The binder, a 124-residue nanobody, covered a surface of helices and loops on a capsid protein from Bacteroidota. Valine and tyrosine side chains from the helices formed a hydrophobic patch, bordered by a glycine-rich loop and by a region carrying aspartate and glutamate. All structures and outcomes below were predicted by computation, and none was tested experimentally.

Target sequence: MKYIPSIAFEEMSGSAKGVTAAKVKSRKYIRNRGYGGSTRTSYQASVKAVFKQLSQAWKGLTNAQILAWNAAANTAEGRSVLGTKSKISGCNLFMRLNYWVVYCGGSIMTAVPTLSGIEAPADATVVLSSSAMTFQLADIPSDVTNLKLIIQASEPQGNGITRAYSKAAAFGDPLTPVTTAIDIKSDYDEKCGAPSAGYPKVFFRYFYVNTATGEKSGEKMASAVLSA

Starting design: QVQLVESGGGMVQPGGSLRLSCAASGFFLIFLRASWVRRAPGKGPEWVSTIGRRKGDTSYADSVKGRFTISRDNAKNTLYLQMNSLKPEDTALYYCTADTGTDYYPRIEEFEYWGQGTQVTVSS

Here is the predicted structure of the unmutated complex.
């Protein structure tokens, strides 16, 4: 079955760019802004190609591997990953976990990983001004070895909008969790354009991914309003 | 199973051009920093060029700026190096690499995955 999971839809609605403030200050060494960089349409095609290749990898598994994935999908841990109580296929589990592994730069897993779950991130504070957009977690786990933070954001929204978390899409690269403030303005503005007095609100979804297993935590939400 | 496979090397006269390709499997270059590294006979490895994850900002060693162009076709999961105005000092074994770093001027010890290399020889 040709299925585009909800993860792929979120990824396809936006583009990600990993440019930090430090990179901006050193632009004289970088030359250009990327000869082979993706356009929005090219990025969407690239994500579709990832899912096509993951589907082909599933078809290439041995019968023993397929049985193991099917069995894992029907454990309590496997159902927790997929967020459903109903019978599910190992292909759905394979695609869900492997997408996040490869999204974070890992390689396709053919063996079922050990599933242990991930706690959601702590609360985040976002401060938004004309010169900065800072994202700061209140806390992080003691061991972050295989953990990445994914931040998704809406385009700037008007004053009348009270929630736009469903419009949040990925921007920037997966981040190592830290408790210091991270300035995400450059990456955000490049994807979405700067917030303005007419469109001062930004809505965020964020969560952890385990880079060894592809498990995704529960999502947390935050928002910010452009200060005067 | 992760693989990086280079191709497109060969012999060329000074001033000529070549395009190197690197096909990736088992992971996806759109989500990785990808680089070219070369090793001339009897010398240590020398970083040539890097393209960043996703958007793909590019960087080059001073010795190749203006002559070489790195690019990536994310749908084909393939990295390229277009090499123009080749000089004899460009003679080397060229490697494709990939990793999860974010810096545009990487250190070679950060590179996680390596191909087998493709030979480029520039001589009259």
């Amino acid at each position: 079955m040709k299925y585009i999971p909800s993860i792929a839809f979120e990824e396809m609605s936006g583009s990600a760019k990993g440019v930090t403030a430090a990179k901006v200050k050193s632009r004289k060494y970088i030359r250009n802004r990327g000869y082979g960089g993706s356009t929005r349409t090219s990025y969407q095609a690239s994500v579709k190609a990832v899912f096509k290749q993951l589907s082909q990898a599933w078809k290439g598994l041995t019968n023993a591997q397929i049985l193991a994935w099917n069995a894992a999908a029907n454990t309590a841990e496997g159902r927790s990953v997929l967020g459903t109580k109903s019978k599910i296929s190992g292909c759905n589990l394979f695609m869900r976990l492997n997408y996040w592994v490869v999204y974070c730069g890992g390689s396709i897993m053919t063996a079922v990983p050990t599933l242990s779950g991930i706690e959601a991130p702590a609360d985040a504070t976002v401060v938004l001004s004309s010169s900065a957009m800072t994202f700061q977690l209140a806390d992080i786990p003691s061991d972050v070895t295989n953990l990445k933070l994914i931040i998704q954001a809406s385009e700037p929204q008007g004053n009348g909008i009270t929630r736009a978390y469903s419009k949040a899409a990925a921007f920037g690269d997966p981040l190592t969790p830290v408790t210091t403030a991270i300035d995400i303005k450059s990456d955000y503005d490049e994807k979405c354009g700067a917030p303005s007095a007419g469109y001062p609100k930004v809505f965020f979804r964020y969560f952890y991914v385990n880079t060894a297993t592809g498990e995704k935590s529960g999502e947390k939400m935050a928002s910010a309003v452009l200060s005067a | 199973q992760v693989q990086l496979v280079e191709s497109g090397g060969g012999m060329v006269q000074p001033g000529g051009s070549l395009r190197l390709s690197c096909a990736a499997s088992g992971f996806f270059l759109i989500f990785l920093r990808a680089s070219w590294v070369r090793r001339a006979p009897g010398k240590g490895p020398e970083w040539v060029s890097t393209i960043g994850r996703r958007k793909g900002d590019t960087s080059y060693a001073d010795s190749v700026k203006g002559r070489f162009t790195i690019s990536r076709d994310n749908a084909k999961n393939t990295l390229y190096l277009q090499m123009n105005s080749l000089k004899p000092e460009d003679t080397a074994l060229y490697y494709c690499t990939a990793d999860t770093g974010t810096d545009y001027y990487p250190r070679i010890e950060e590179f996680e995955y390596w191909g087998q290399g493709t030979q480029v020889t520039v001589s009259s």

Residues are numbered sequentially along each chain, not by an antibody scheme. In the starting design, CDR1 laid Phe28 and Phe31 against target Val50 and Val102, and the backbone of binder Gly26 hydrogen-bonded to that of target Ile108. In CDR2, Arg54 and Lys55 formed salt bridges with target Asp173 and Glu190, respectively. Each mutant was made from, and compared with, the best design up to that point, called the working design.

## Mutant 1: position 58

The first swap was Thr58→Ser in CDR2, and predicted binding held about level. Neither threonine nor serine made steady contact with the target, so removing a methyl group here apparently mattered little. The starting design remained the working design.

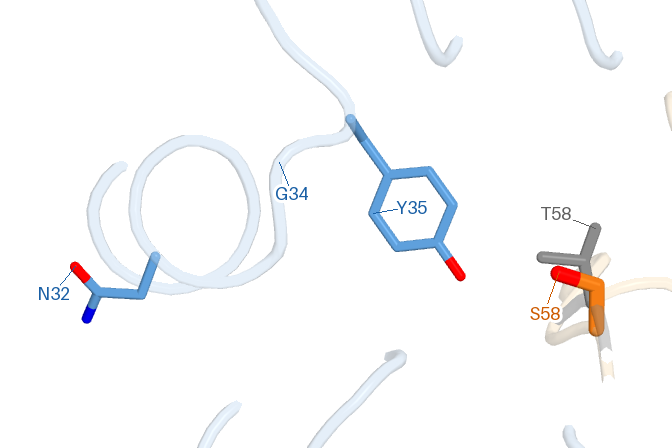
Thr58→Ser is shown with the old side chain in gray, the new one in orange, and target Asn32, Gly34 and Tyr35 in blue. Here and below, any dashes link polar atoms that lie close in one sampled model; only those that persist from model to model count as bonds in the text.

## Mutant 2: positions 27 and 105

When Phe27→Thr + Tyr105→Arg was made, binding was predicted to be better. In CDR1, Phe27 had rested against target Ser107, whereas threonine hydrogen-bonded to the backbone of target Gly106. Glycine leaves its backbone accessible, which may suit a short polar partner. Binder Phe31 also gained contact with target Tyr99. Binder position 105, in CDR3, had no steady contact before or after, but the effects of the two swaps were not separated. Both were carried forward.

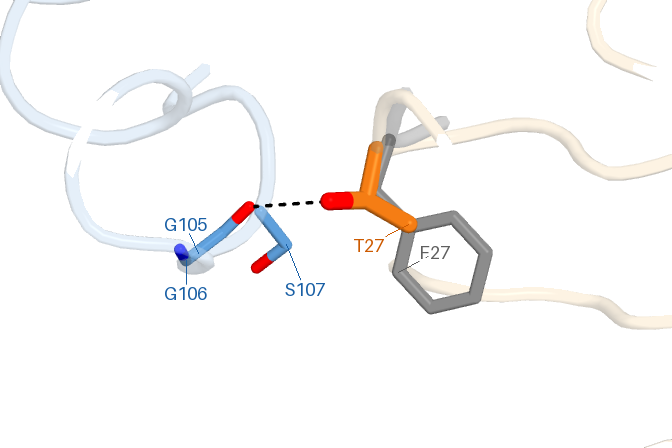
Phe27→Thr is shown beside target Gly105, Gly106 and Ser107.

## Mutant 3: position 100

Versus the working design, the Thr100→Tyr mutant was predicted to be a far weaker binder. This CDR3 position lay against target Gly105 with either side chain, so the contacts did not explain the loss. One possibility was that a large ring fitted poorly so close to the target backbone. Thr100 was retained.

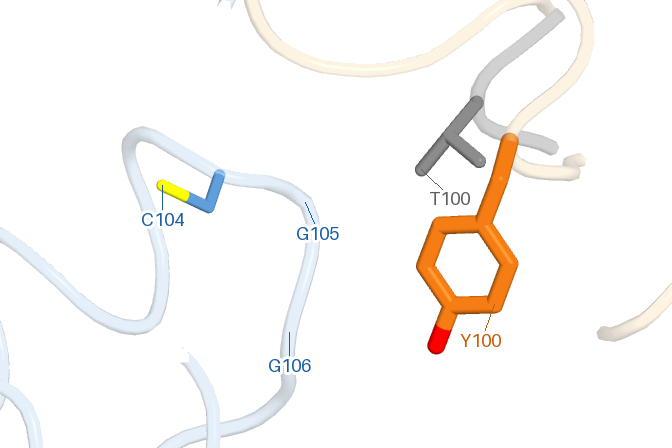
Thr100→Tyr is shown with target Cys104, Gly105 and Gly106.

## Mutant 4: positions 30 and 112

Introducing Ile30→Leu + Glu112→Gln raised the predicted affinity. In CDR1, leucine sat against target Tyr43 and Ser46, as isoleucine had. In CDR3, Glu112 had made no steady contact, and glutamine only grazed target Gly105. These small differences left the gain unexplained, although a better-shaped side chain against the helix or the removal of a negative charge might have contributed. Both swaps entered the working design.

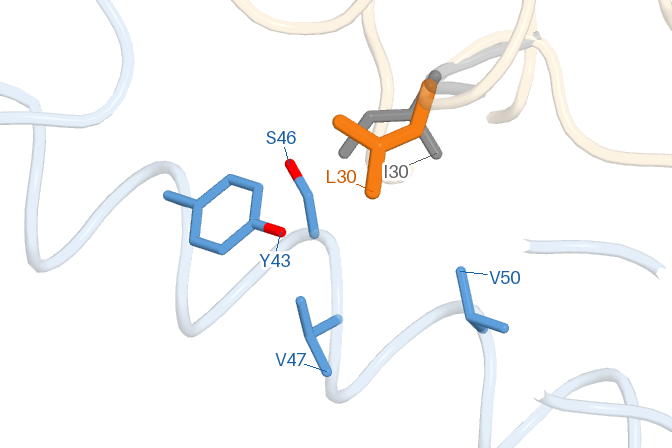
Ile30→Leu is shown against target Tyr43, Ser46, Val47 and Val50.

## Mutant 5: positions 30 and 113

Leu30→Tyr + Tyr113→Thr made for a worse binder in the model. Tyr30 kept the contacts with target Tyr43 and Ser46, but Thr113 in CDR3 lacked the hydrogen bond that tyrosine had made to the backbone of target Gly105. The binder also shifted on the surface, and its Asn74 formed a hydrogen bond with target Ser46. Either the added bulk at position 30 or the shorter reach at position 113 could have been responsible. Neither swap was kept.

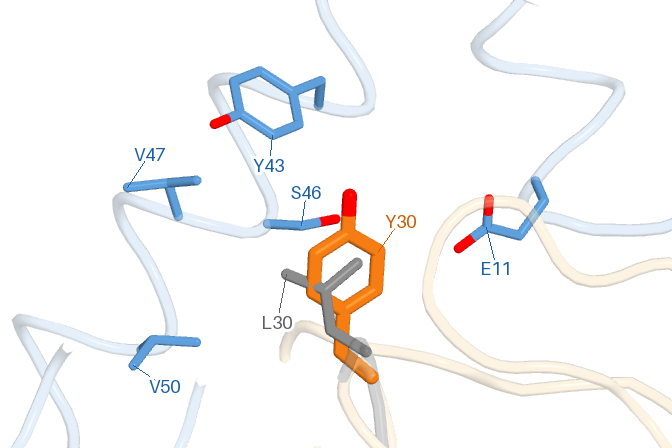
Leu30→Tyr is shown near target Tyr43, Ser46, Val47 and Val50.

## Mutant 6: positions 32 and 111

The Leu32→Arg + Phe111→Ile change severely hurt predicted binding. Leu32 in CDR1 had touched target Gly105, while Phe111 in CDR3 had no steady target contact. The mutant could not be placed reliably on the target, so its contacts were unknown. A long, charged arginine may have been hard to accommodate against the glycine loop, or Phe111 may have supported the shape of CDR3. The working design stood.

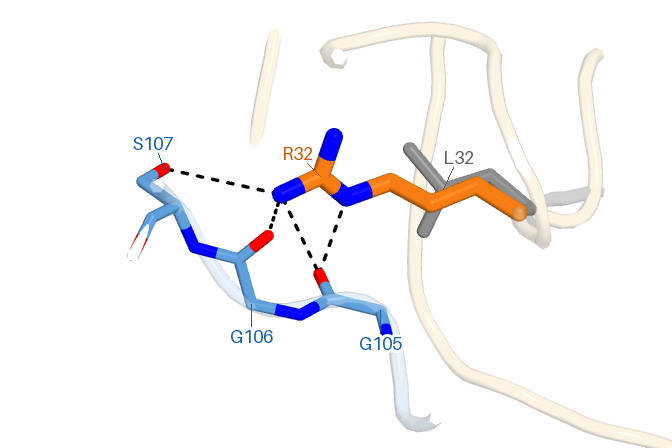
Leu32→Arg is shown with target Gly105, Gly106 and Ser107.

## Mutant 7: positions 31 and 32

The next pair was Phe31→Tyr + Leu32→Thr, and modelled binding worsened. Tyr31 still met target Val50, Val102 and Tyr103 but no longer Tyr99, and Thr32 stayed against target Gly105. Elsewhere, binder Arg53 gained contacts with target Tyr103 and Pro174, and binder Thr102 reached target Asp173. Binder Arg54 stopped leaning on target Tyr103, however, and binder Tyr113 lost its hydrogen bond. Both swaps put hydroxyl groups where nonpolar side chains had been, which may have made burial more costly. Both were dropped.

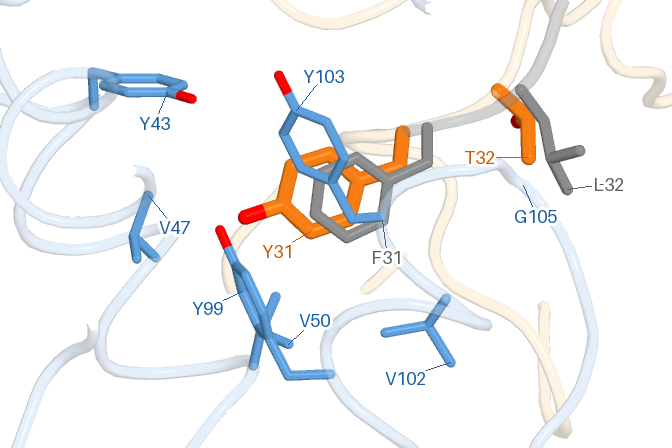
Phe31→Tyr + Leu32→Thr is shown among target Val50, Tyr99, Val102, Tyr103 and Gly105.

## Mutant 8: position 32

With Leu32→Tyr alone, binding was expected to be much poorer. Tyrosine preserved the contact with target Gly105 and added hydrogen bonds to the backbone of target Gly105 and Gly106, while binder Thr102 reached target Asp173. Binder Tyr113, however, lost its own bond to Gly105. The larger ring may have crowded this part of the interface, and the new hydrogen bonds evidently did not compensate. Leu32 was retained.

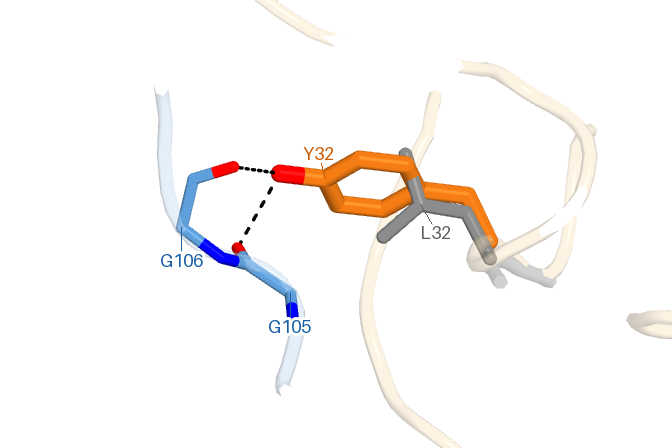
Leu32→Tyr is shown beside target Gly105 and Gly106.

## Mutant 9: position 27

Compared with the working design, Thr27→Tyr was computed to be the weaker binder. The hydrogen bond to the backbone of target Gly106 gave way to a contact with target Ser107, much like that of the original phenylalanine. Binder Thr102 again reached target Asp173. This single swap suggested that the backbone bond was worth more than an aromatic ring lying on the loop, and Thr27 stayed.

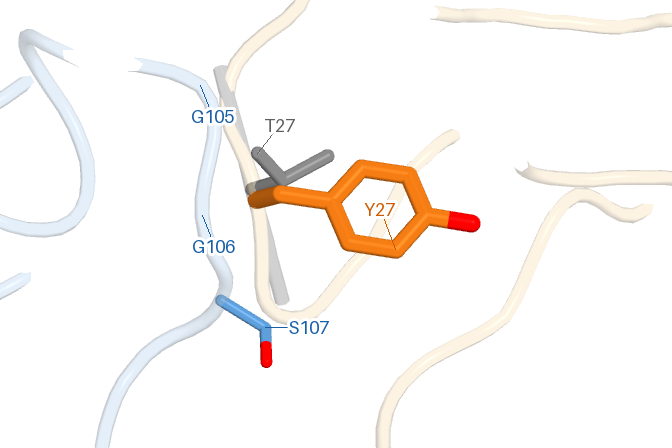
Thr27→Tyr is shown with target Gly105, Gly106 and Ser107.

## Mutant 10: positions 27 and 113

Introducing Thr27→Tyr + Tyr113→Asn lowered the predicted affinity. Tyr27 again traded the bond to target Gly106 for contact with target Ser107, which binder Val2 no longer touched. Asn113 lost the bond to target Gly105, probably because asparagine, like threonine, was too short to reach. Since Thr27→Tyr was unfavorable alone, the share due to position 113 was uncertain. Neither swap was adopted.

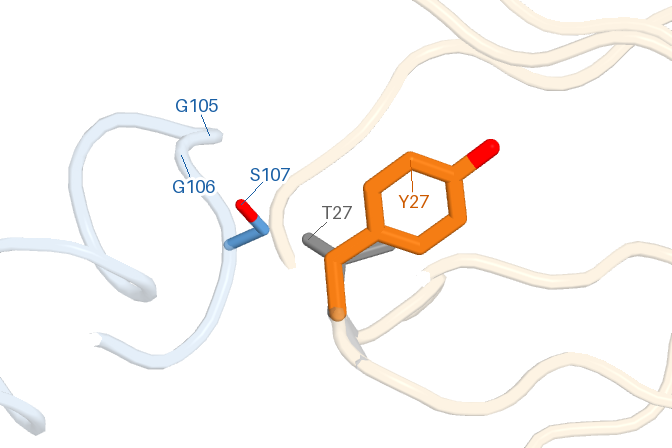
The Thr27→Tyr swap of this pair is shown next to target Gly105, Gly106 and Ser107.

## Mutant 11: position 27

Against this target, Thr27→Gln made for a worse predicted binder. Glutamine only brushed target Gly106 and Ser107 and did not reproduce threonine's hydrogen bond. Binder Tyr113 also lost its bond to target Gly105. Polarity alone therefore seemed insufficient at position 27, where side-chain length probably mattered too. The working design was unchanged.

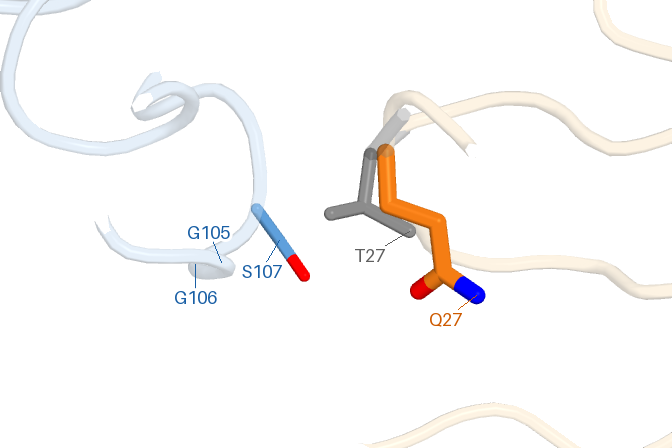
Thr27→Gln is shown alongside target Gly105, Gly106 and Ser107.

## Mutant 12: positions 28 and 55

The Phe28→Lys + Lys55→Thr change badly hurt modelled binding, and no reliable binding arrangement emerged. Phe28 had nestled among target Val50, Gln53, Leu54, Val102 and Ile108. In the working design, Lys55 formed a salt bridge with target Asp187 and lay against target Glu190. The mutant thus put a charge at a mostly hydrophobic site and removed one from an acidic site, and either could have caused the loss. Both swaps were discarded.

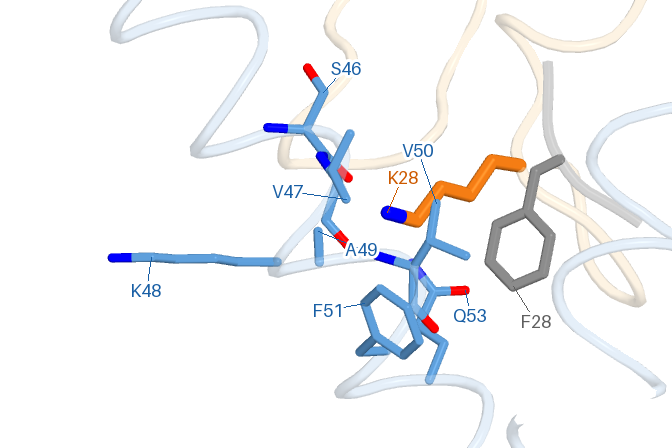
Phe28→Lys is shown near target Ala49, Val50 and Gln53, with the mutant laid onto the earlier design's pose.

## Mutant 13: position 31

The swap examined here was Phe31→Ile, and predicted binding worsened sharply. The phenylalanine ring had contacted target Val50, Tyr99, Val102 and Tyr103, whereas the isoleucine mutant could not be positioned with confidence. Because isoleucine is also hydrophobic, the site appeared to depend on the size and flat shape of the ring. Phe31 was retained.

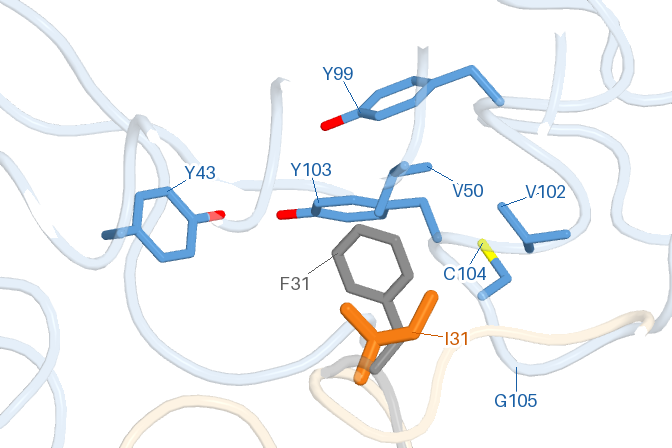
Phe31→Ile is shown among target Val50, Tyr99, Val102 and Tyr103, with the mutant laid onto the earlier design's pose.

## Mutant 14: positions 31 and 53

When Phe31→Asn + Arg53→Glu was made, binding was predicted to be far poorer, and the complex was too uncertain for contacts to be assigned. Asparagine removed the ring from the hydrophobic patch. Glutamate replaced a CDR2 arginine that had formed a salt bridge with target Asp173, plausibly turning attraction into repulsion. Given the result for Phe31→Ile, losing the ring might have been enough. Neither swap was kept.

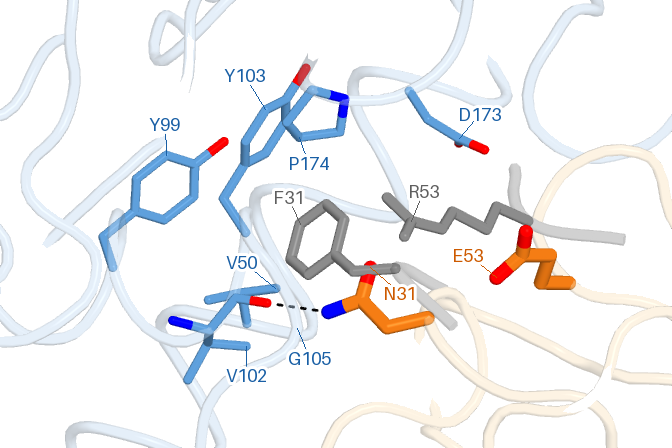
Phe31→Asn + Arg53→Glu is shown with target Val50, Tyr99, Val102, Tyr103, Asp173 and Pro174.

## Mutant 15: position 52

Versus the working design, the Gly52→Leu mutant was predicted to be the stronger binder. Neither residue at this CDR2 position made steady target contact. Neighboring Arg53, however, gained a hydrogen bond to the backbone of target Tyr103 and contact with target Pro174. Binder Thr102 reached target Asp173, while binder Arg54 no longer leaned on target Tyr103. Leucine may have helped to organize CDR2, but the same contact changes had occurred in mutant 7, so they did not explain the gain on their own. The swap was kept.

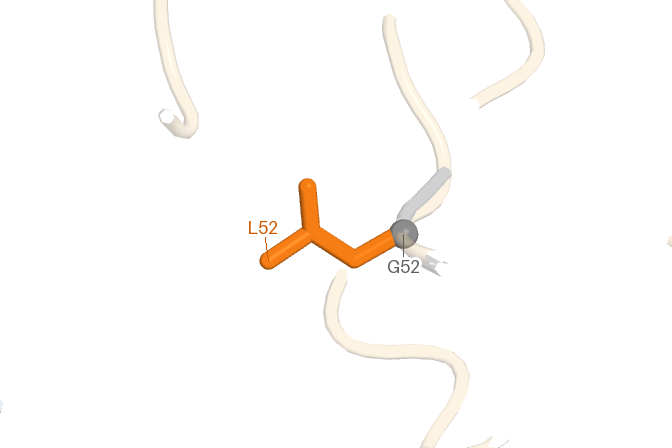
Gly52→Leu is shown with the old binder laid onto the new pose and no target residue close enough to be drawn.

## The resulting design

Mutant 15 was the best design overall, carrying Phe27→Thr + Ile30→Leu + Gly52→Leu + Tyr105→Arg + Glu112→Gln. It was predicted to bind far better than the starting design, and its interface was modelled with confidence.

Final design: QVQLVESGGGMVQPGGSLRLSCAASGTFLLFLRASWVRRAPGKGPEWVSTILRRKGDTSYADSVKGRFTISRDNAKNTLYLQMNSLKPEDTALYYCTADTGTDYRPRIEEFQYWGQGTQVTVSS

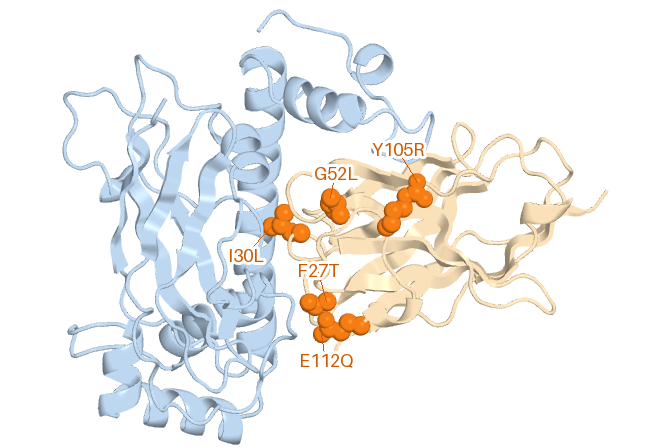
The whole final complex is shown with the target in pale blue, the binder in pale orange and the side chains that differ from the start as orange spheres.

## What the target favored

On the hydrophobic patch, the predictions favored phenylalanine at binder positions 28 and 31, with leucine at position 30. The evidence was clearest for Phe31, where even a hydrophobic replacement was very costly.

Along the target's glycine loop, they favored backbone hydrogen bonds from binder Gly26, Thr27 and Tyr113, with a short hydroxyl side chain at position 27 and probably a long one at position 113. The moderately sized Leu32 and Thr100 were preferred against target Gly105.

Facing the acidic region, the best design kept Arg53, Arg54 and Lys55, although none was varied alone and Arg54 ended near the like-charged target Lys191. Leucine was favored over glycine at position 52, apparently through an indirect effect.

The predictions argued against tyrosine at binder positions 27, 32 and 100, glutamine at 27 and isoleucine at 31. Less directly, the paired swaps argued against polar or charged residues at positions 28, 31 and 32, and against removing positive charge from CDR2.